The target was a flavoprotein from Corynebacterium.

Target sequence: MKLGLFITGGVAASLMPGWLLYLRTVQEWDIEVALTHTAQSFVSVAALEAINGKPVALDTAWLTKGTAQHKTLSAGLDAIAICPASFNTCGKLSSGIADDIVSATAAFAHCPVIVFPAFSAEDVGARREVVLRRMEEMGYRVSRATFPAVEVADGGTKTGQGFPTIDKFIAVINQEVAGA

Starting antibody Fv, numbered sequentially along each chain: VH: DVQLQESGPSLVKPSQTLSLTCSVTGDSSSLFFWSWIRKFPGNRLEYMGYVFDFEFLFYNPSLKSRISITRDTSKNQYYLDLNSVTTEDTATYYCANVRLDYWGQGTLVTVSA VL: DIVLTQSPATLSVTPGNSVSLSCRASQSILRALHWYQQKSHESPRLLIKYASKSLSGIPSRFRGRGRGTRFRLSINSVETEDFGMYFCQQNFNQPRTFGGGTKLEIK

Predicted starting complex, target first:
Amino acid sequence: MKLGLFITGGVAASLMPGWLLYLRTVQEWDIEVALTHTAQSFVSVAALEAINGKPVALDTAWLTKGTAQHKTLSAGLDAIAICPASFNTCGKLSSGIADDIVSATAAFAHCPVIVFPAFSAEDVGARREVVLRRMEEMGYRVSRATFPAVEVADGGTKTGQGFPTIDKFIAVINQEVAGA
Amino acid sequence: DVQLQESGPSLVKPSQTLSLTCSVTGDSSSLFFWSWIRKFPGNRLEYMGYVFDFEFLFYNPSLKSRISITRDTSKNQYYLDLNSVTTEDTATYYCANVRLDYWGQGTLVTVSA
Amino acid sequence: DIVLTQSPATLSVTPGNSVSLSCRASQSILRALHWYQQKSHESPRLLIKYASKSLSGIPSRFRGRGRGTRFRLSINSVETEDFGMYFCQQNFNQPRTFGGGTKLEIK
């Protein structure tokens, strides 16, 4: 599996170094990593590069005269995962905006693009469903899985629109590639 | 090279907890994920679960509330506890890394009155 | 759970002849299938990962093929050291599952 792991801003981005390690060492997947500018506040470029052994594609240099980096980044990928996908990024995807390394690469990709939103209806109200549907109309695959909230120290279980586990993420990627 | 060794009792009574230890020696600095597998009489293999240094954990749903996999990083040891055993838990138990390319020698555990 | 069905259950072969072992998955698993050998009184040994990738030190007479739901392990010119059990294992989804095995025995 050759996967583009495209990380956008949000607290869930802090999980990505551990996920990258698992994907590389357990699944033995070949990973191309990209970050938005905002994602760099949540996760270290140096950590991702040390784990992956390859440069991370960054927003600051993706537009150059001639061939844009988004064609090179998407070359030979079996899938692109946008994970976590911020509300801002999902807004861009749903509207056909392609002005950063993540949104441009996704918009022109020839492989499945799977979006893992990291916001709930509690966060953005009815706008969540509208944005998810619009992304699907644009041809993106959107993860709608609901996960139980993590058991907390008070012993309670909360049901919510939580973020997937690594095993659920792998299952989603594998199913989308197998169905393509 | 990495070597894995299972240790623990070879006989456990029904309703007790089966407890095994996996000791890891050699250069394990690039291996972060450890798992347990068992082989029943009749050559059926079952993946039991794994533990990861960064709090990733998986238990096979077939074992769900009975299984616990833990680690002691200071001793480079990994532990399997299987609660409320029955004779159907009689098997050879292996520890391995999660890729399943490094295996211990296995230890036969018989569950019998 | 993804069920792996191995066939035949037993293969009897004279050393020097070639054999082919089958593994069928209950759904597409792409190429996420691994092959193991287990000799008597030994631990399983990984031979082939991701359908066709041989591990370092595995004799070239072991070849894996397949994609989707159907996979095969070929052993060209079987040697006496090759007798034992062969298992397929899927790494597509958790829980990971194994096939029931094929016993390779001397004819």

Every structure and effect reported here was computed rather than measured.

The first candidate combined heavy Phe54 to Pro, heavy Glu55 to Gly, heavy Phe56 to Met and light Lys53 to Arg. With these mutations, the predicted interaction was reinforced. Only heavy position 56, in CDR-H2, had steady contact with the target, and methionine lay against the target's Gly18, Trp19 and Ile166 as phenylalanine had. Heavy Phe33 also reached the target's Leu21, while light Lys49 lost its packing against the target's Glu28. A flexible methionine or a reshaped loop may have eased the fit, but no mutation could be credited alone. All four were carried forward as the working design.

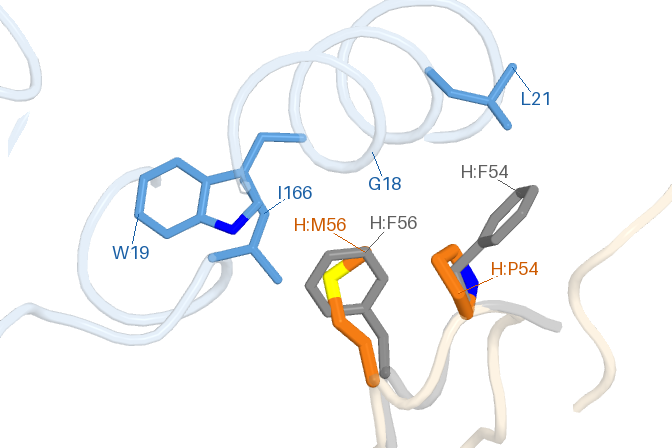
Heavy Phe56 to Met and Phe54 to Pro, with old side chains in gray, new ones in orange and the target's Gly18, Trp19, Leu21 and Ile166 in blue. Throughout, dashed lines are the polar contacts of just the one model drawn; a bond that most other predictions lack is treated as absent in the text.

In terms of predicted binding, light Phe92 to Ile was a step backward from the working design. This CDR-L3 residue kept its backbone hydrogen bond and packing with the target's Asn174 but no longer reached Ala178, and light Leu30 lost the target's Val177. The shorter, branched side chain probably covered this helix end less well, and a new salt bridge from heavy Arg99 to the target's Glu28 did not compensate. Phenylalanine was retained.

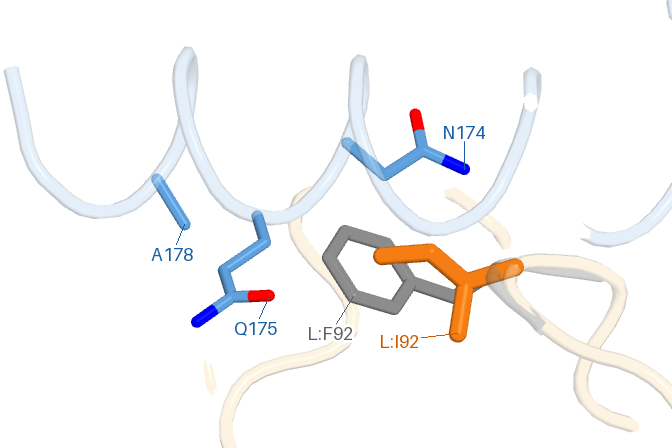
Light Phe92 to Ile, with the target's Asn174, Gln175 and Ala178.

Heavy Leu57 to Met appeared to have no real effect on modelled binding. Both side chains only grazed the target's Asp167, so exchanging one nonpolar group for another at this edge of CDR-H2 presumably mattered little. Leucine stayed.

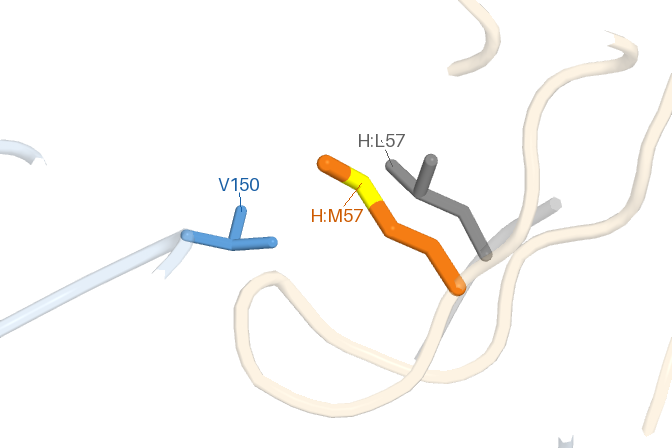
Heavy Leu57 to Met, with the target's Val150.

For the candidate with heavy Phe52 to Leu, heavy Val98 to Ile, light Leu30 to Phe and light Phe92 to Asp, predicted affinity fell sharply. The original residues had rested, respectively, on the target's Leu21, Val26, Val177 with Ala178, and Asn174 with Ala178. The new complex could not be placed reliably, so its contacts were unknown. Putting a charge on a largely nonpolar patch while resizing three other packing residues plausibly spoiled the fit, and the set was discarded.

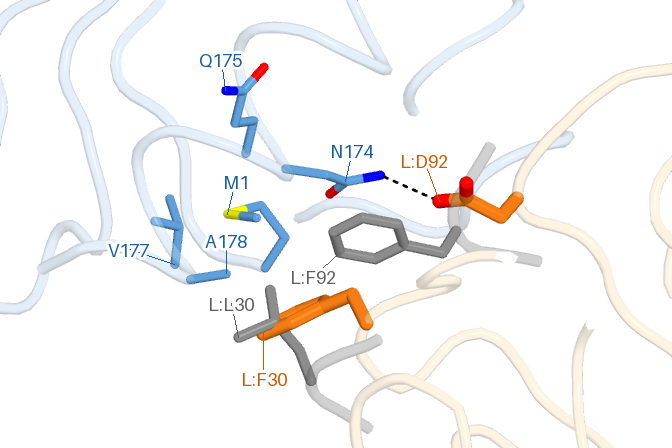
Light Leu30 to Phe and Phe92 to Asp, with the target's Met1, Asn174, Gln175, Val177 and Ala178.

The next mutation was heavy Leu57 to Tyr, and the binding prediction was essentially unchanged. Like leucine and methionine, tyrosine merely brushed the target's Asp167, suggesting a position too peripheral for size to matter. Light Asn91 gained a hydrogen bond to the target's Gln27 without evident benefit, and the mutation was not kept.

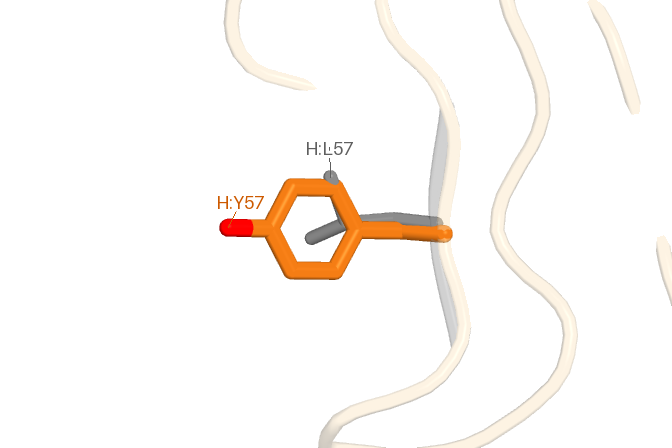
Heavy Leu57 to Tyr, with no target residue close enough to be drawn.

With heavy Phe52 to Trp, heavy Phe58 to Leu, light Asn91 to Ser and light Phe92 to Tyr, the predicted interaction was severely undermined. Heavy Phe58 and light Asn91 had made only glancing contact, whereas heavy Phe52 had lain on the target's Leu21 and light Phe92 on its Asn174 and Ala178. Enlarging those two rings may have crowded the interface, but no dependable binding arrangement emerged to show this. None of the mutations was adopted.

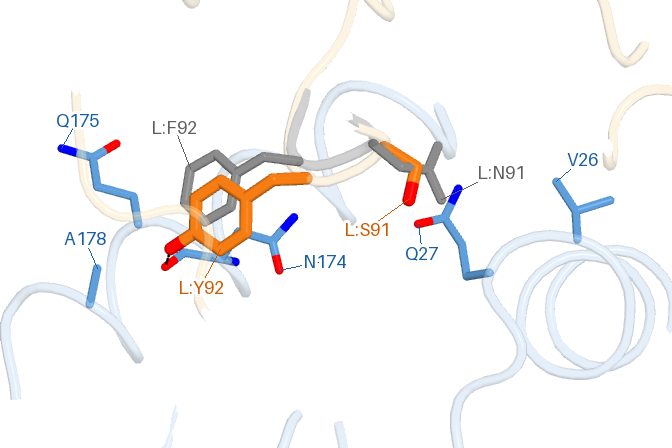
Light Phe92 to Tyr and Asn91 to Ser, with the target's Val26, Gln27, Asn174, Gln175 and Ala178.

As for computed binding, heavy Val98 to Ala was an improvement over the working design. In CDR-H3, alanine still packed against the target's Val26. The neighbouring heavy Arg99 gave up its packing on the target's Thr25 and Val26, and light Asn91 gained a backbone hydrogen bond to the target's Gln27. A lone methyl group seemed sufficient here, and removing valine's branches may have let the antibody settle more comfortably around the end of the target helix. Alanine joined the working design.

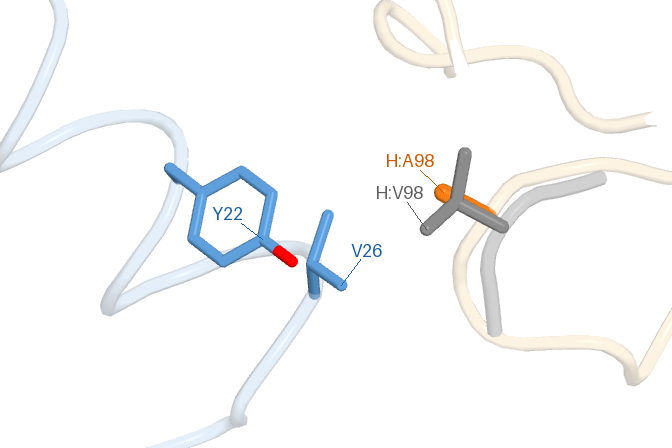
Heavy Val98 to Ala, with the target's Tyr22 and Val26.

Together, heavy Phe33 to Ile, light Tyr50 to Asn, light Phe92 to Trp and light Arg96 to Lys appeared to impair modelled binding. In CDR-H1, heavy Phe33 had spanned the target's Leu21, Tyr22 and Val26, but isoleucine reached only Tyr22. Light Asn50 lost tyrosine's hydrogen bond to the backbone of the target's Gln27, and light Lys96 bonded to Gln27 but no longer to the target's Tyr22. Light Trp92 added a backbone bond to Gln27, while light Leu30 lost the target's Val177. The reduced nonpolar coverage may have outweighed the new polar contacts, and the working design stood.

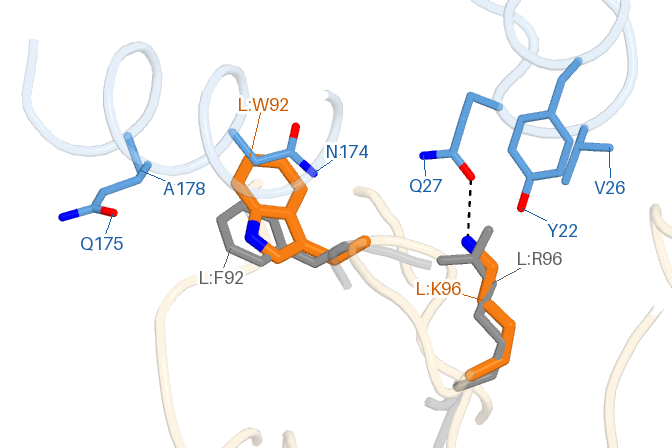
Light Phe92 to Trp and Arg96 to Lys, with the target's Tyr22, Val26, Gln27, Asn174, Gln175 and Ala178.

For the light Arg96 to Leu candidate, predicted affinity stayed about level. Arginine in CDR-L3 had hydrogen-bonded to the target's Tyr22 and Gln27, whereas leucine made no lasting contact, and light Asn91 also lost its backbone bond to Gln27. Such bonds may yield little net gain, since polar groups must give up water to form them. Arginine was left in place.

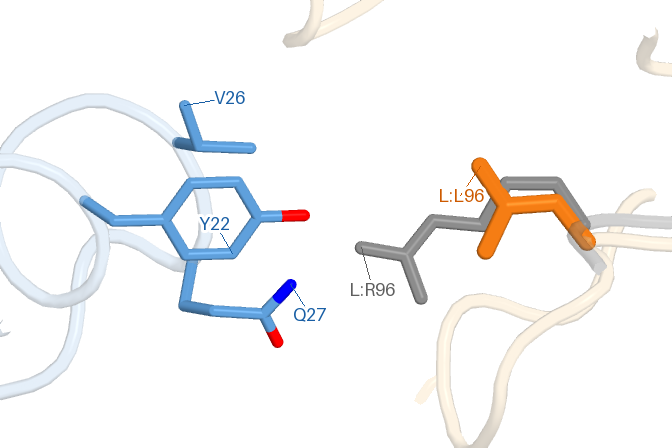
Light Arg96 to Leu, with the target's Tyr22, Val26 and Gln27.

Another candidate carried heavy Phe32 to Asn, heavy Phe33 to Asn, heavy Arg99 to Trp and light Tyr50 to Leu, and its predicted binding was weaker. Heavy Asn32 lost the target's Thr25 and scarcely met Leu21, while heavy Asn33 kept only the target's Val26. Heavy Trp99 preserved the hydrogen bond to the backbone of the target's Thr25 and packed on Thr25 and Val26 instead of Glu28. Light Leu50 traded the bond to the target's Gln27 for packing on Glu28. Small polar amides were probably poor substitutes for rings on this hydrophobic helix face, though the mutations were not separated. The set was dropped.

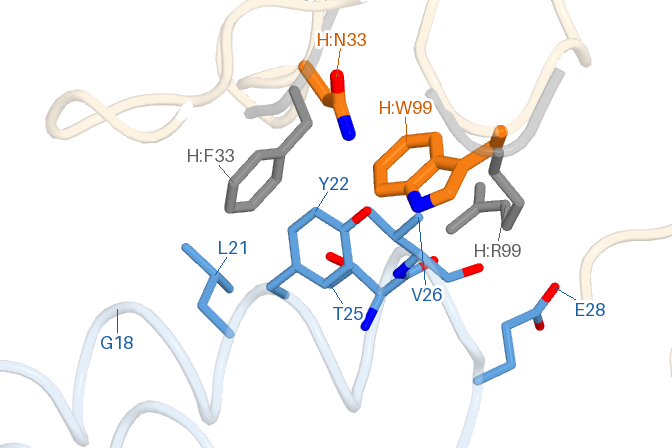
Heavy Arg99 to Trp and Phe33 to Asn, with the target's Leu21, Tyr22, Thr25, Val26 and Glu28.

Under heavy Phe32 to Tyr, heavy Phe33 to Leu, light Leu30 to Thr and light Gln94 to Tyr, the computed interaction was greatly undermined. Heavy Tyr32 kept the target's Leu21 and Thr25, but heavy Leu33 lost Leu21, and light Thr30 in CDR-L1 lost the target's Val177. Light Tyr94 stayed on the target's Asp167 and formed a hydrogen bond to Tyr22, as light Arg96 lost its own. Heavy Met56 also left the target's Gly18. Thinner packing on both helices probably contributed, although the contacts did not fully explain so large a fall. Nothing was carried forward.

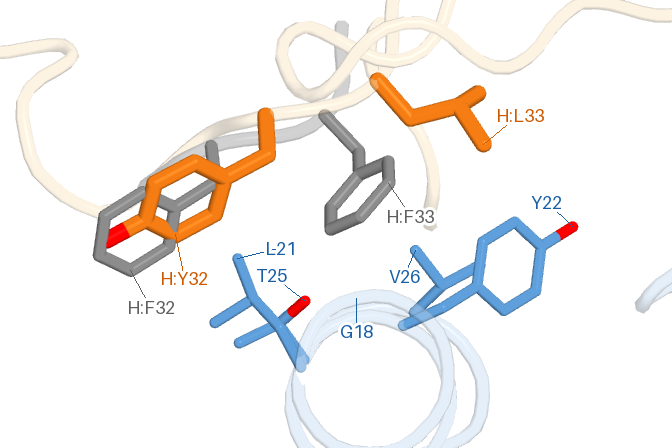
Heavy Phe33 to Leu and Phe32 to Tyr, with the target's Leu21, Tyr22, Thr25 and Val26.

In terms of expected binding, the combination of heavy Arg99 to Asn, light Leu30 to Glu, light Gln94 to Asn and light Arg96 to Thr was a setback. Heavy Asn99 packed on the target's Val26 but lost arginine's contacts with Glu28 and the Thr25 backbone. Light Glu30 kept the target's Ala178 but not Val177, and light Asn94 added a hydrogen bond to the target's Asp167. Light Thr96 made no stable contact, which had been tolerated with leucine, so suspicion fell more on heavy position 99 and light position 30. The working design was kept.

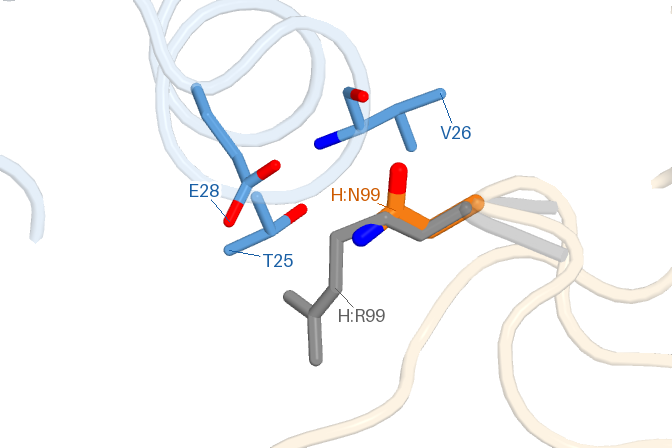
Heavy Arg99 to Asn, with the target's Thr25, Val26 and Glu28.

Heavy Ser30 to Asp seemed to leave modelled binding about where it was. Neither residue at this CDR-H1 position engaged the target consistently, so the added charge presumably had little to attract or repel. Serine remained.

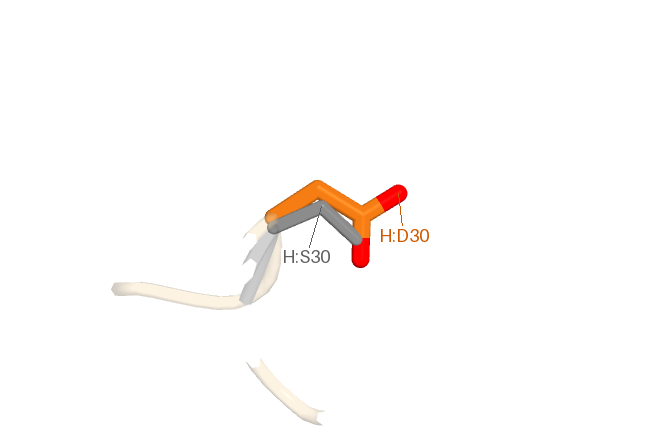
Heavy Ser30 to Asp, with no target residue close enough to be drawn.

For the candidate with heavy Tyr50 to Phe, heavy Phe58 to Tyr, light Tyr50 to Val and light Phe92 to Trp, predicted affinity fell. Without its hydroxyl, heavy Phe50 stayed on the target's Tyr22 but lost both the hydrogen bond and the packing with Asp167, against which heavy position 58 still rested. Light Val50 lost the bond to the backbone of the target's Gln27. Light Trp92 again added a backbone bond to Gln27, and light Leu30 again lost the target's Val177. The missing tyrosine bonds and altered packing may have shared the cost, and the set was rejected.

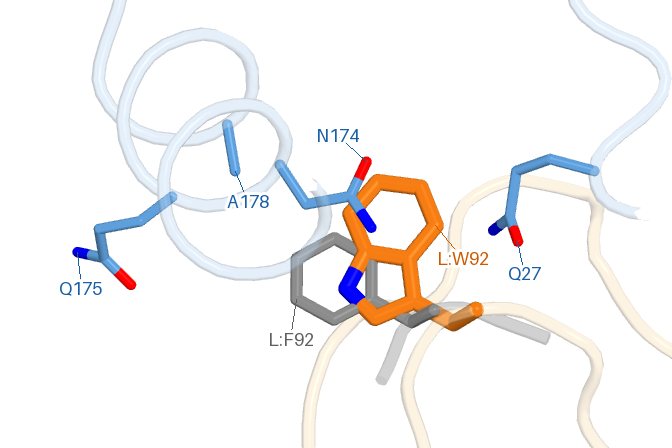
Light Phe92 to Trp, with the target's Gln27, Asn174, Gln175 and Ala178.

The best design overall carried heavy Phe54 to Pro, Glu55 to Gly, Phe56 to Met and Val98 to Ala, together with light Lys53 to Arg. Its interface was confidently modelled, and it was predicted to bind better than the starting antibody.

Final sequence: VH: DVQLQESGPSLVKPSQTLSLTCSVTGDSSSLFFWSWIRKFPGNRLEYMGYVFDPGMLFYNPSLKSRISITRDTSKNQYYLDLNSVTTEDTATYYCANARLDYWGQGTLVTVSA VL: DIVLTQSPATLSVTPGNSVSLSCRASQSILRALHWYQQKSHESPRLLIKYASRSLSGIPSRFRGRGRGTRFRLSINSVETEDFGMYFCQQNFNQPRTFGGGTKLEIK

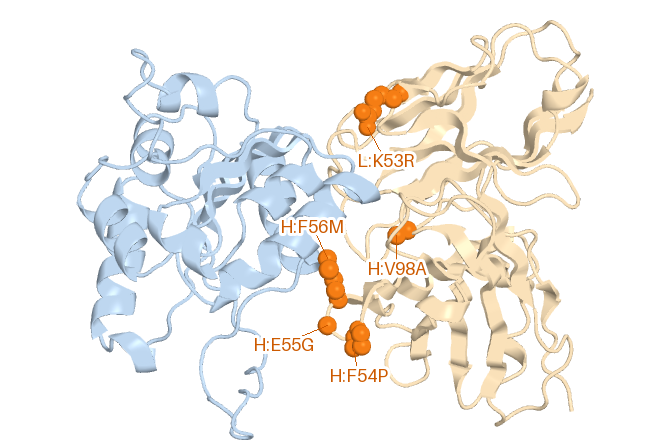
The final complex, with the target in pale blue, the antibody in pale orange and the side chains that differ from the start as orange spheres.

The predictions favored broad nonpolar coverage of the target helix from Gly18 to Val26, with phenylalanines at heavy 32, 33 and 52, methionine at heavy 56 and a small alanine at heavy 98. On the other target helix, they favored light Leu30 against Val177 and Ala178, and light Phe92 against Asn174. Around this packing, the preferred design kept heavy Tyr50 bonded to the target's Asp167, heavy Arg99 and light Tyr50 bonded to the target backbone at Thr25 and Gln27, and light Lys49 paired with the target's Glu28. Heavy 30, heavy 57 and light 96 tolerated the single substitutions tried.

The predictions argued against replacing the heavy Phe33 ring, placing polar or charged groups on the nonpolar patches, or accepting new hydrogen bonds at the expense of packing. Most of that evidence came from combined mutations. Only the preferences for alanine over valine at heavy 98 and phenylalanine over isoleucine at light 92 were established by single changes.